The target was an acylphosphatase from Bacillaceae.

Target sequence: MRIHGIIHGRVQGVGFRFSAKQYAVKHNLCGWVKNKLDGTVEIEVEGKKSEMDSFLSELKRGFHPAIKVTDMILTPLDKEVGYQEFHIKH

Starting nanobody, numbered sequentially along the chain: QVQLQESGGGLVQAGGSLRLSCAASGRTSTLIAMGWFRQAPGKEREFVAAITRFLGLTKYVDSVKGRFTISRDNSKNTVYLEMNSLKPEDTAVYYCGAGDTVRLRPGLIVPLDYWGQGTQVTVSS

Here is the predicted structure of the unmutated complex.
């Protein structure tokens, strides 16, 4: 399955994208994460539902104290892309 | 392209129980939440309960907290509403709803943009 997310809060310049990659790899998830010009982080994650639930739970908590997630907008996508790894996009 | 089919409505005595079911079919891969709203005669539709596909987050209207339980079958696009300690004021048409976006914030927001045909629940005193 594949999910698109927009993440709000103190999420840029605080190691969010690096932490998201580490946790996605830990959960055998593929996709990408990038900073947006409006200060949000955009993410797309592909993998098994059980691993996705674990990843999203950790993301909602903010991964570590320098990150503060105040809001998440999640949308499941109809088709998988077949991502082979998790990339940080710039 | 989403179809929702409710079942399990009926007539029950006050203090009794019912279990409503809602099965989603069609283009269900984009659904992130399912839930229930109700409409009594001469009243506006009222949100009852919702559950998210991920994280298992639930939301209830205050008047049903502790009496109603929403659940979902993880292997199917089906949600259930267990209604206990039913009161005459619970009498309504119960509509299944579903949505393809959720916003996680204080006070979970679950837009339910797809609707079923409804099932009648009548609680007699």
């Amino acid at each position: 399955m594949r999910i698109h997310g927009i993440i709000h809060g103190r999420v840029q310049g605080v190691g969010f994208r690096f932490s998201a990659k580490q946790y996605a790899v830990k959960h055998n998830l593929c996709g990408w994460v990038k900073n947006k010009l409006d200060g949000t982080v955009e993410i797309e994650v592909e993998g098994k539902k059980s691993e996705m639930d674990s990843f999203l739970s950790e993301l909602k908590r903010g991964f570590h104290p320098a990150i503060k997630v105040t809001d998440m907008i999640l949308t499941p996508l109809d088709k998988e892309v077949g991502y082979q790894e998790f990339h940080i996009k710039h | 392209q989403v179809q929702l089919q409710e079942s399990g409505g009926g007539l029950v005595q006050a203090g009794g129980s019912l279990r409503l079911s809602c099965a989603a079919s069609g283009r269900t891969s984009t659904l992130i939440a399912m839930g229930w709203f109700r409409q009594a005669p001469g009243k506006e539709r009222e949100f009852v309960a919702a559950i998210t596909r991920f994280l298992g987050l639930t939301k209830y209207v205050d008047s049903v907290k502790g009496r109603f339980t929403i659940s979902r079958d993880n292997s199917k696009n089906t949600v259930y509403l267990e209604m206990n300690s039913l009161k005459p004021e619970d009498t309504a048409v119960y509509y299944c709803g579903a949505g393809d976006t959720v916003r996680l914030r204080p006070g979970l927001i679950v837009p339910l943009d797809y609707w079923g045909q409804g099932t009648q629940v009548t609680v007699s005193s």

All structures and binding effects described here were computed, and none were measured.

## Trial 1: Position 27

Mutating Arg27 to Gly in the nanobody's CDR1 lowered predicted affinity. The arginine had formed a salt bridge with Asp78 in a target loop, a pairing glycine cannot make. The variant had no reliable pose, so this explanation remained an inference.

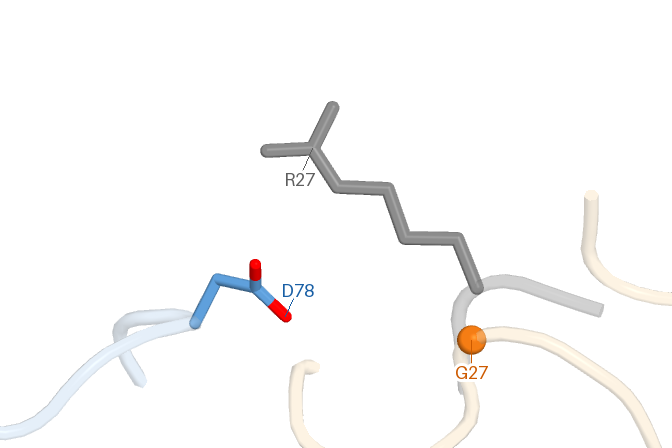
Arg27 to Gly near target Asp78, with the old side chain gray, the new one orange and target residues blue. The close-ups each come from a single predicted structure, whose polar contacts are dashed; the description keeps to bonds found in a majority of the models.

## Trial 2: Positions 31 and 105

With Leu31 to Val in CDR1 and Arg105 to Trp in CDR3, the nanobody was predicted to bind more weakly. Either residue at 31 only grazed target Pro76. Arg105 had rested against target Asp71, whereas tryptophan spread across Lys60 and Val69 through Met72. However, the nanobody's Arg103 lost its packing on target Ile73, so the bulky ring may have disturbed the loop.

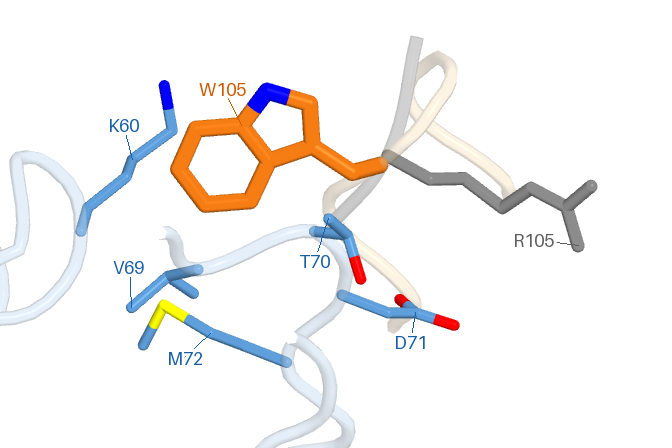
Arg105 to Trp beside target Lys60 and Val69 through Met72.

## Trial 3: Positions 32 and 104

Ile32 to Tyr in CDR1, together with Leu104 to Phe in CDR3, left predicted affinity about the same. Tyr32 kept contact with target Pro76 but lost Leu74. Phe104 retained the backbone hydrogen bond to target Met72 and packed on Leu74 instead of Lys60.

Elsewhere, CDR1 released target Asp78, and the nanobody's Lys59 approached the like-charged target Lys60. New contacts from Thr101 to target Thr75 and from Leu55 to target Asp53 may have compensated. The parent was retained.

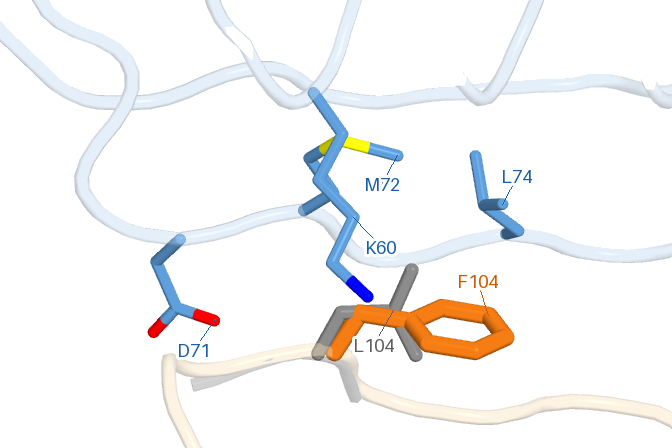
Leu104 to Phe among target Lys60, Asp71, Met72 and Leu74.

## Trial 4: Positions 54 and 104

Combining Phe54 to Tyr in CDR2 with Leu104 to Phe sharply decreased predicted affinity and gave no trustworthy pose. Phe54 had nestled between Met1 and Ile3 of a target strand and Lys49, Met52 and Leu56 of a helix. A hydroxyl might suit this largely nonpolar site poorly, although the two mutations were not separated.

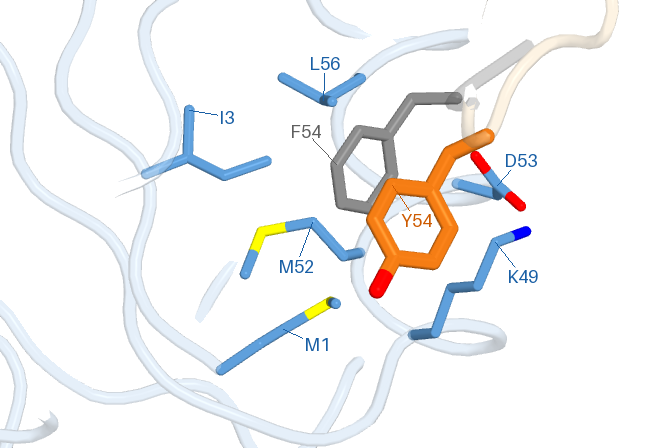
Phe54 to Tyr, overlaid on the parent's pose, near target Met1, Ile3, Met52 and Leu56.

## Trial 5: Position 55

Leu55 to His in CDR2 was expected to reduce affinity greatly. Leucine had lain against Leu56 and Ser57 of the target helix, with a backbone hydrogen bond to Asp53. The variant could not be placed with confidence, but a rigid, polar ring plausibly fitted worse there.

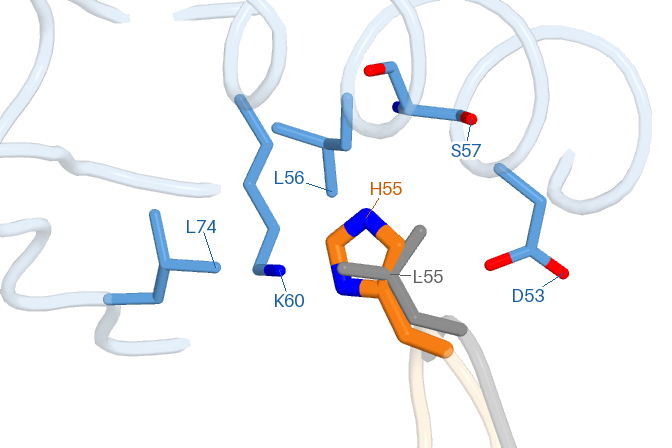
Leu55 to His, overlaid on the parent's pose, beside target Asp53, Leu56 and Ser57.

## Trial 6: Positions 31 and 104

Predicted affinity fell steeply with Leu31 to Trp and Leu104 to Ser, and the pose became uncertain. Leu31 had only brushed target Pro76, while Leu104 had packed on target Lys60 and Met72. Either the lost nonpolar packing at 104 or the added bulk at 31 could have been responsible.

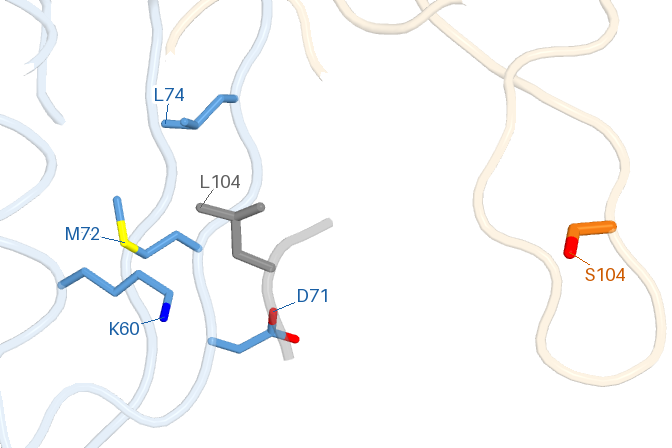
Leu104 to Ser, overlaid on the parent's pose, near target Lys60 and Met72.

## Trial 7: Position 55

The variant carrying Leu55 to Ala was predicted to bind far more weakly. No dependable pose emerged. Alanine could in principle keep a backbone hydrogen bond, so the loss suggested that side-chain reach toward target Leu56 and Ser57 mattered.

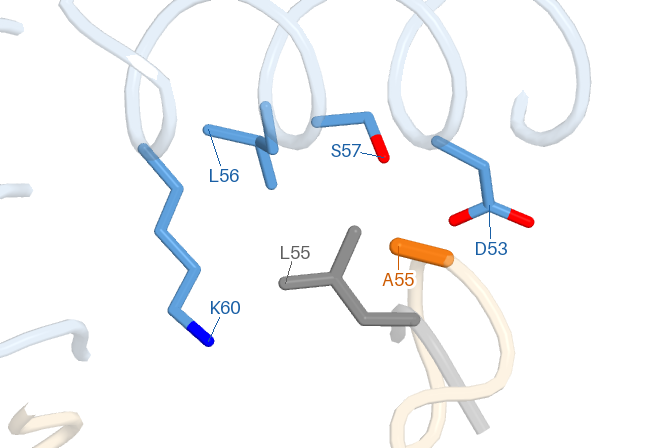
Leu55 to Ala beside target Asp53, Leu56, Ser57 and Lys60.

## Trial 8: Position 54

After mutation of Phe54 to Glu, predicted affinity was much lower, again without a credible pose. Glutamate removed the aromatic ring and would have put a charge among target Met1, Ile3, Met52 and Leu56, probably at a high cost in lost hydration.

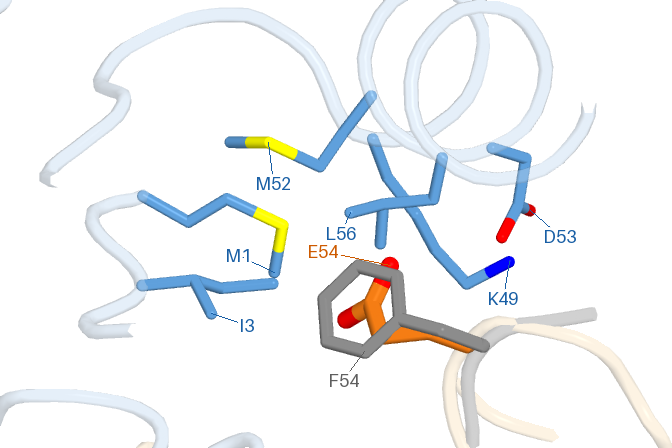
Phe54 to Glu, overlaid on the parent's pose, near target Met1, Ile3, Met52 and Leu56.

## Trial 9: Position 100

Asp100 to Thr in CDR3 increased predicted affinity, and this variant became the parent. Both residues merely skimmed target Leu74, Thr75 and Pro76, although the nanobody's Leu55 gained packing on target Asp53. The contacts did not clearly explain the gain. Removing a charge from the edge of the interface may have helped.

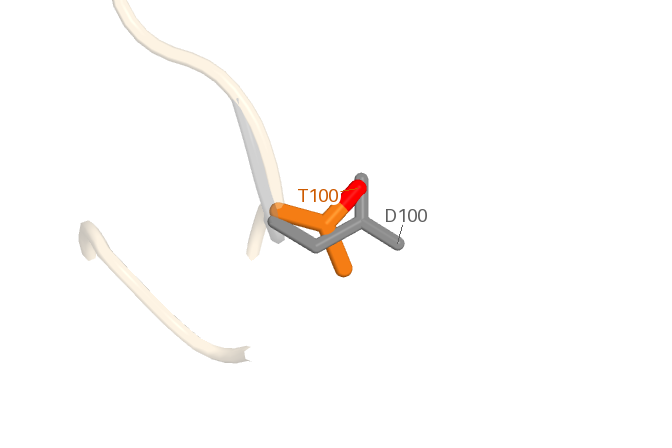
Asp100 to Thr, with no target residue close enough to draw.

## Trial 10: Positions 55 and 105

With Leu55 to Met and Arg105 to Gly, the nanobody was predicted to bind much more tightly, and both mutations were carried forward. Met55 preserved the backbone hydrogen bond to target Asp53 and the packing on Leu56 and Ser57, though not that on Asp53. In the parent, Arg105 had packed on target Lys60 and hydrogen-bonded to the backbones of Lys60 and Val69, whereas glycine scarcely reached Thr70 and Asp71.

Flexible methionine may have fitted the helix better, or glycine may have relaxed the loop and relieved repulsion from target Lys60. Neither was tested alone.

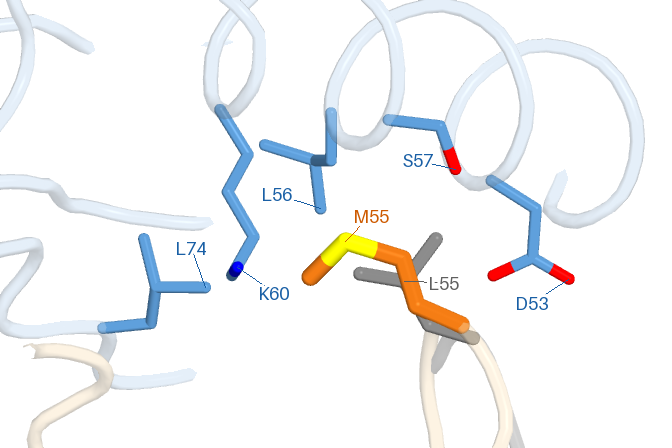
Leu55 to Met against target Asp53, Leu56 and Ser57.

## Trial 11: Positions 100 and 103

Thr100 to Ala with Arg103 to Val, both in CDR3, caused a large decrease in predicted affinity. Position 100 stayed peripheral. Val103 still packed on target Ile73 but lacked arginine's packing and salt bridge with Asp71. That lost pairing was the likelier cause, though Ala100 may have contributed.

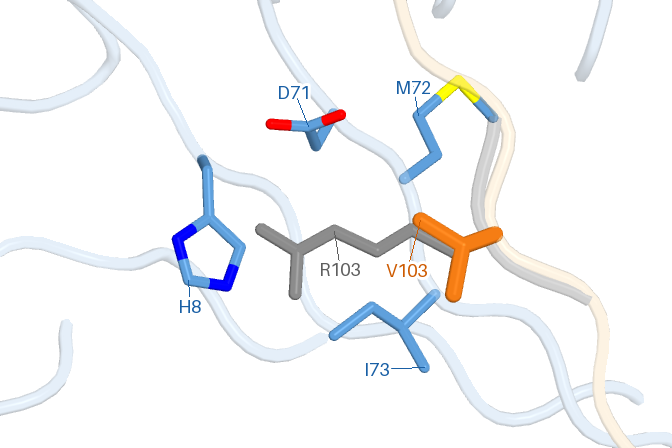
Arg103 to Val near target His8, Asp71 and Ile73.

## Trial 12: Position 108

Predicted affinity was essentially unchanged by Leu108 to Ile in CDR3. Neither side chain made a persistent target contact. Nanobody Arg27 and Ile32 lost packing on target Asp78 and Leu74, respectively, at little apparent cost. The parent was kept.

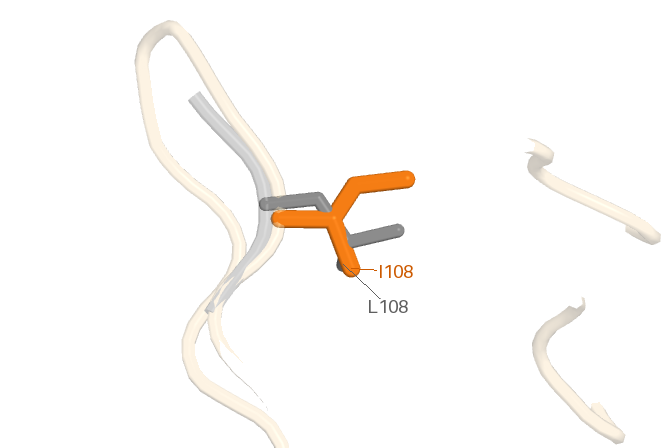
Leu108 to Ile, with no target residue near enough to show.

## Trial 13: Positions 31 and 54

Leu31 to Gln paired with Phe54 to Tyr was expected to reduce affinity substantially. Position 31 still just brushed target Pro76. Tyr54 retained target Met1, Ile3, Lys49 and Leu56 but lost Met52 and Asp53, and Arg27 no longer packed on target Asp78. As in trial 4, tyrosine was a plausible but unproven cause.

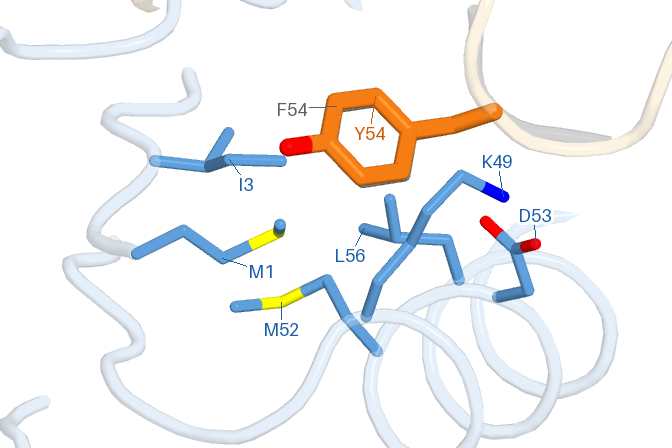
Phe54 to Tyr among target Met1, Ile3, Lys49, Met52, Asp53 and Leu56.

## Trial 14: Positions 54 and 104

Introducing Phe54 to Trp and Leu104 to Arg made predicted affinity far lower and left the pose unresolved. Tryptophan may have been too large for phenylalanine's site. Arginine replaced a nonpolar contact with target Met72 and might also have been repelled by target Lys60.

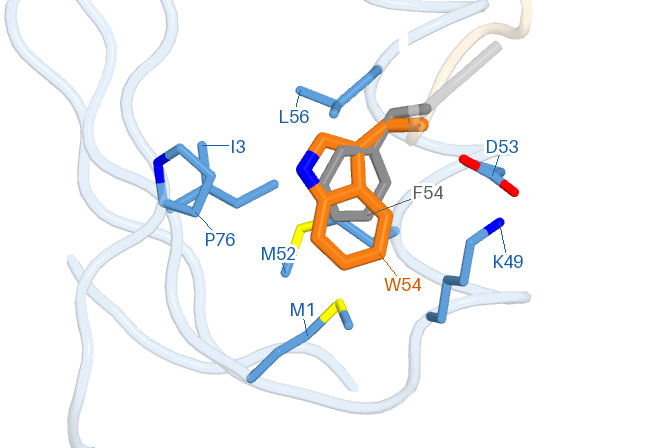
Phe54 to Trp, overlaid on the parent's pose, near target Met1, Ile3, Met52 and Leu56.

## Trial 15: Positions 53 and 55

The CDR2 mutations Arg53 to Gln and Met55 to Ser together decreased predicted affinity markedly. Gln53 lost the backbone hydrogen bond to target Lys49, and Ser55 kept only a glancing contact with target Asp53. Between them, Phe54 shifted from target Met1, Ile3 and Lys49 toward Leu74, suggesting that its neighbors had helped to seat it.

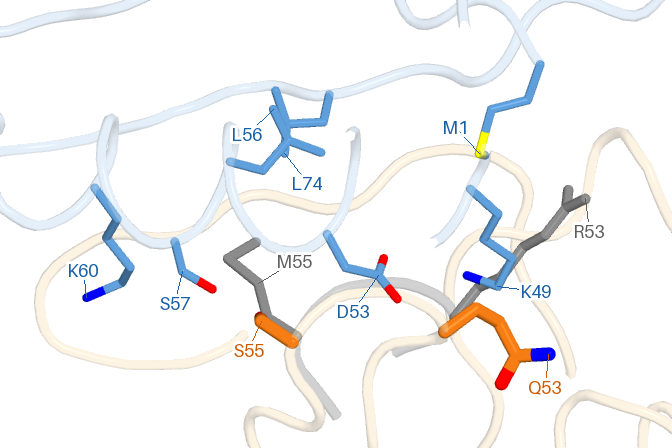
Arg53 to Gln and Met55 to Ser near target Lys49, Asp53, Leu56 and Ser57.

## Trial 16: Positions 100 and 104

Thr100 to Asn with Leu104 to Ile was expected to enhance affinity, and both were retained. Asn100 remained at the margin of target Leu74 through Pro76. Ile104 kept the backbone hydrogen bond to target Met72 but packed on Lys60 instead of Met72. Its β-branched side chain might have favored an extended backbone, though the contacts did not reveal which mutation helped.

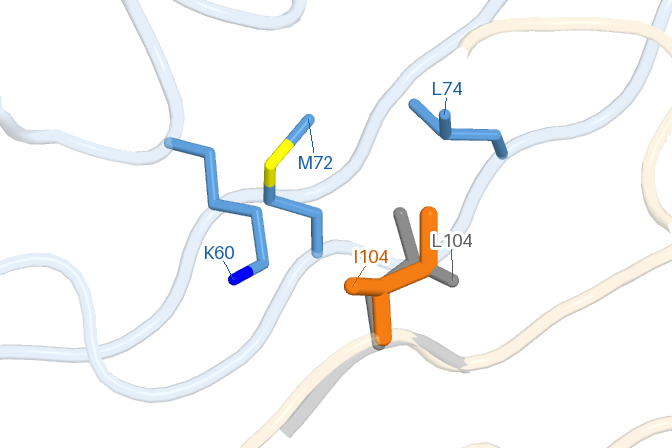
Leu104 to Ile beside target Lys60, Met72 and Leu74.

## The resulting design

The best design combined Leu55 to Met, Asp100 to Asn, Leu104 to Ile and Arg105 to Gly. It had a confidently modelled interface and was predicted to bind much more tightly than the starting nanobody.

Final sequence: QVQLQESGGGLVQAGGSLRLSCAASGRTSTLIAMGWFRQAPGKEREFVAAITRFMGLTKYVDSVKGRFTISRDNSKNTVYLEMNSLKPEDTAVYYCGAGNTVRIGPGLIVPLDYWGQGTQVTVSS

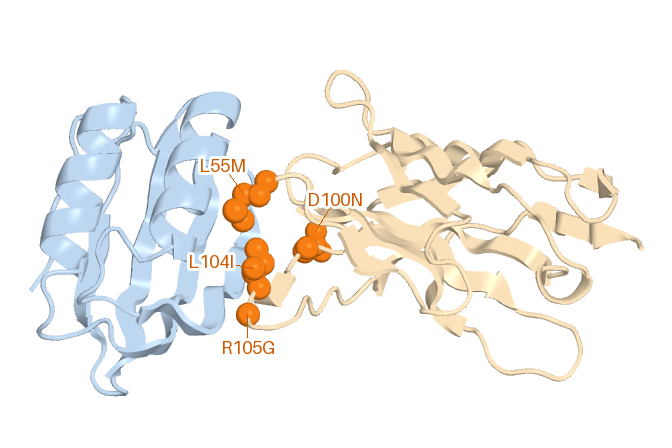
The final complex, with the target pale blue, the nanobody pale orange and mutated side chains as orange spheres.

In CDR2, the predictions favored phenylalanine at 54, filling the site around target Met1, Ile3, Met52 and Leu56. It was flanked by Arg53, contacting target Lys49, and by a long nonpolar residue at 55, methionine or leucine, lying on the helix. Variants with tyrosine, tryptophan or glutamate at 54, or with a small or polar residue at 55, all fared poorly.

In CDR3, the predictions favored backbone hydrogen bonds from Val102 and a nonpolar residue at 104 to target Leu74 and Met72, with Thr101 bonding to Thr75. Position 100 did best neutral and polar. Glycine sufficed at 105, while tryptophan there, and serine or arginine at 104, appeared only in variants with lower predicted affinity. Finally, the predictions favored keeping an arginine opposite each of two target aspartates: Arg103 for Asp71, and Arg27, supported by Ser29 and Thr30, for Asp78.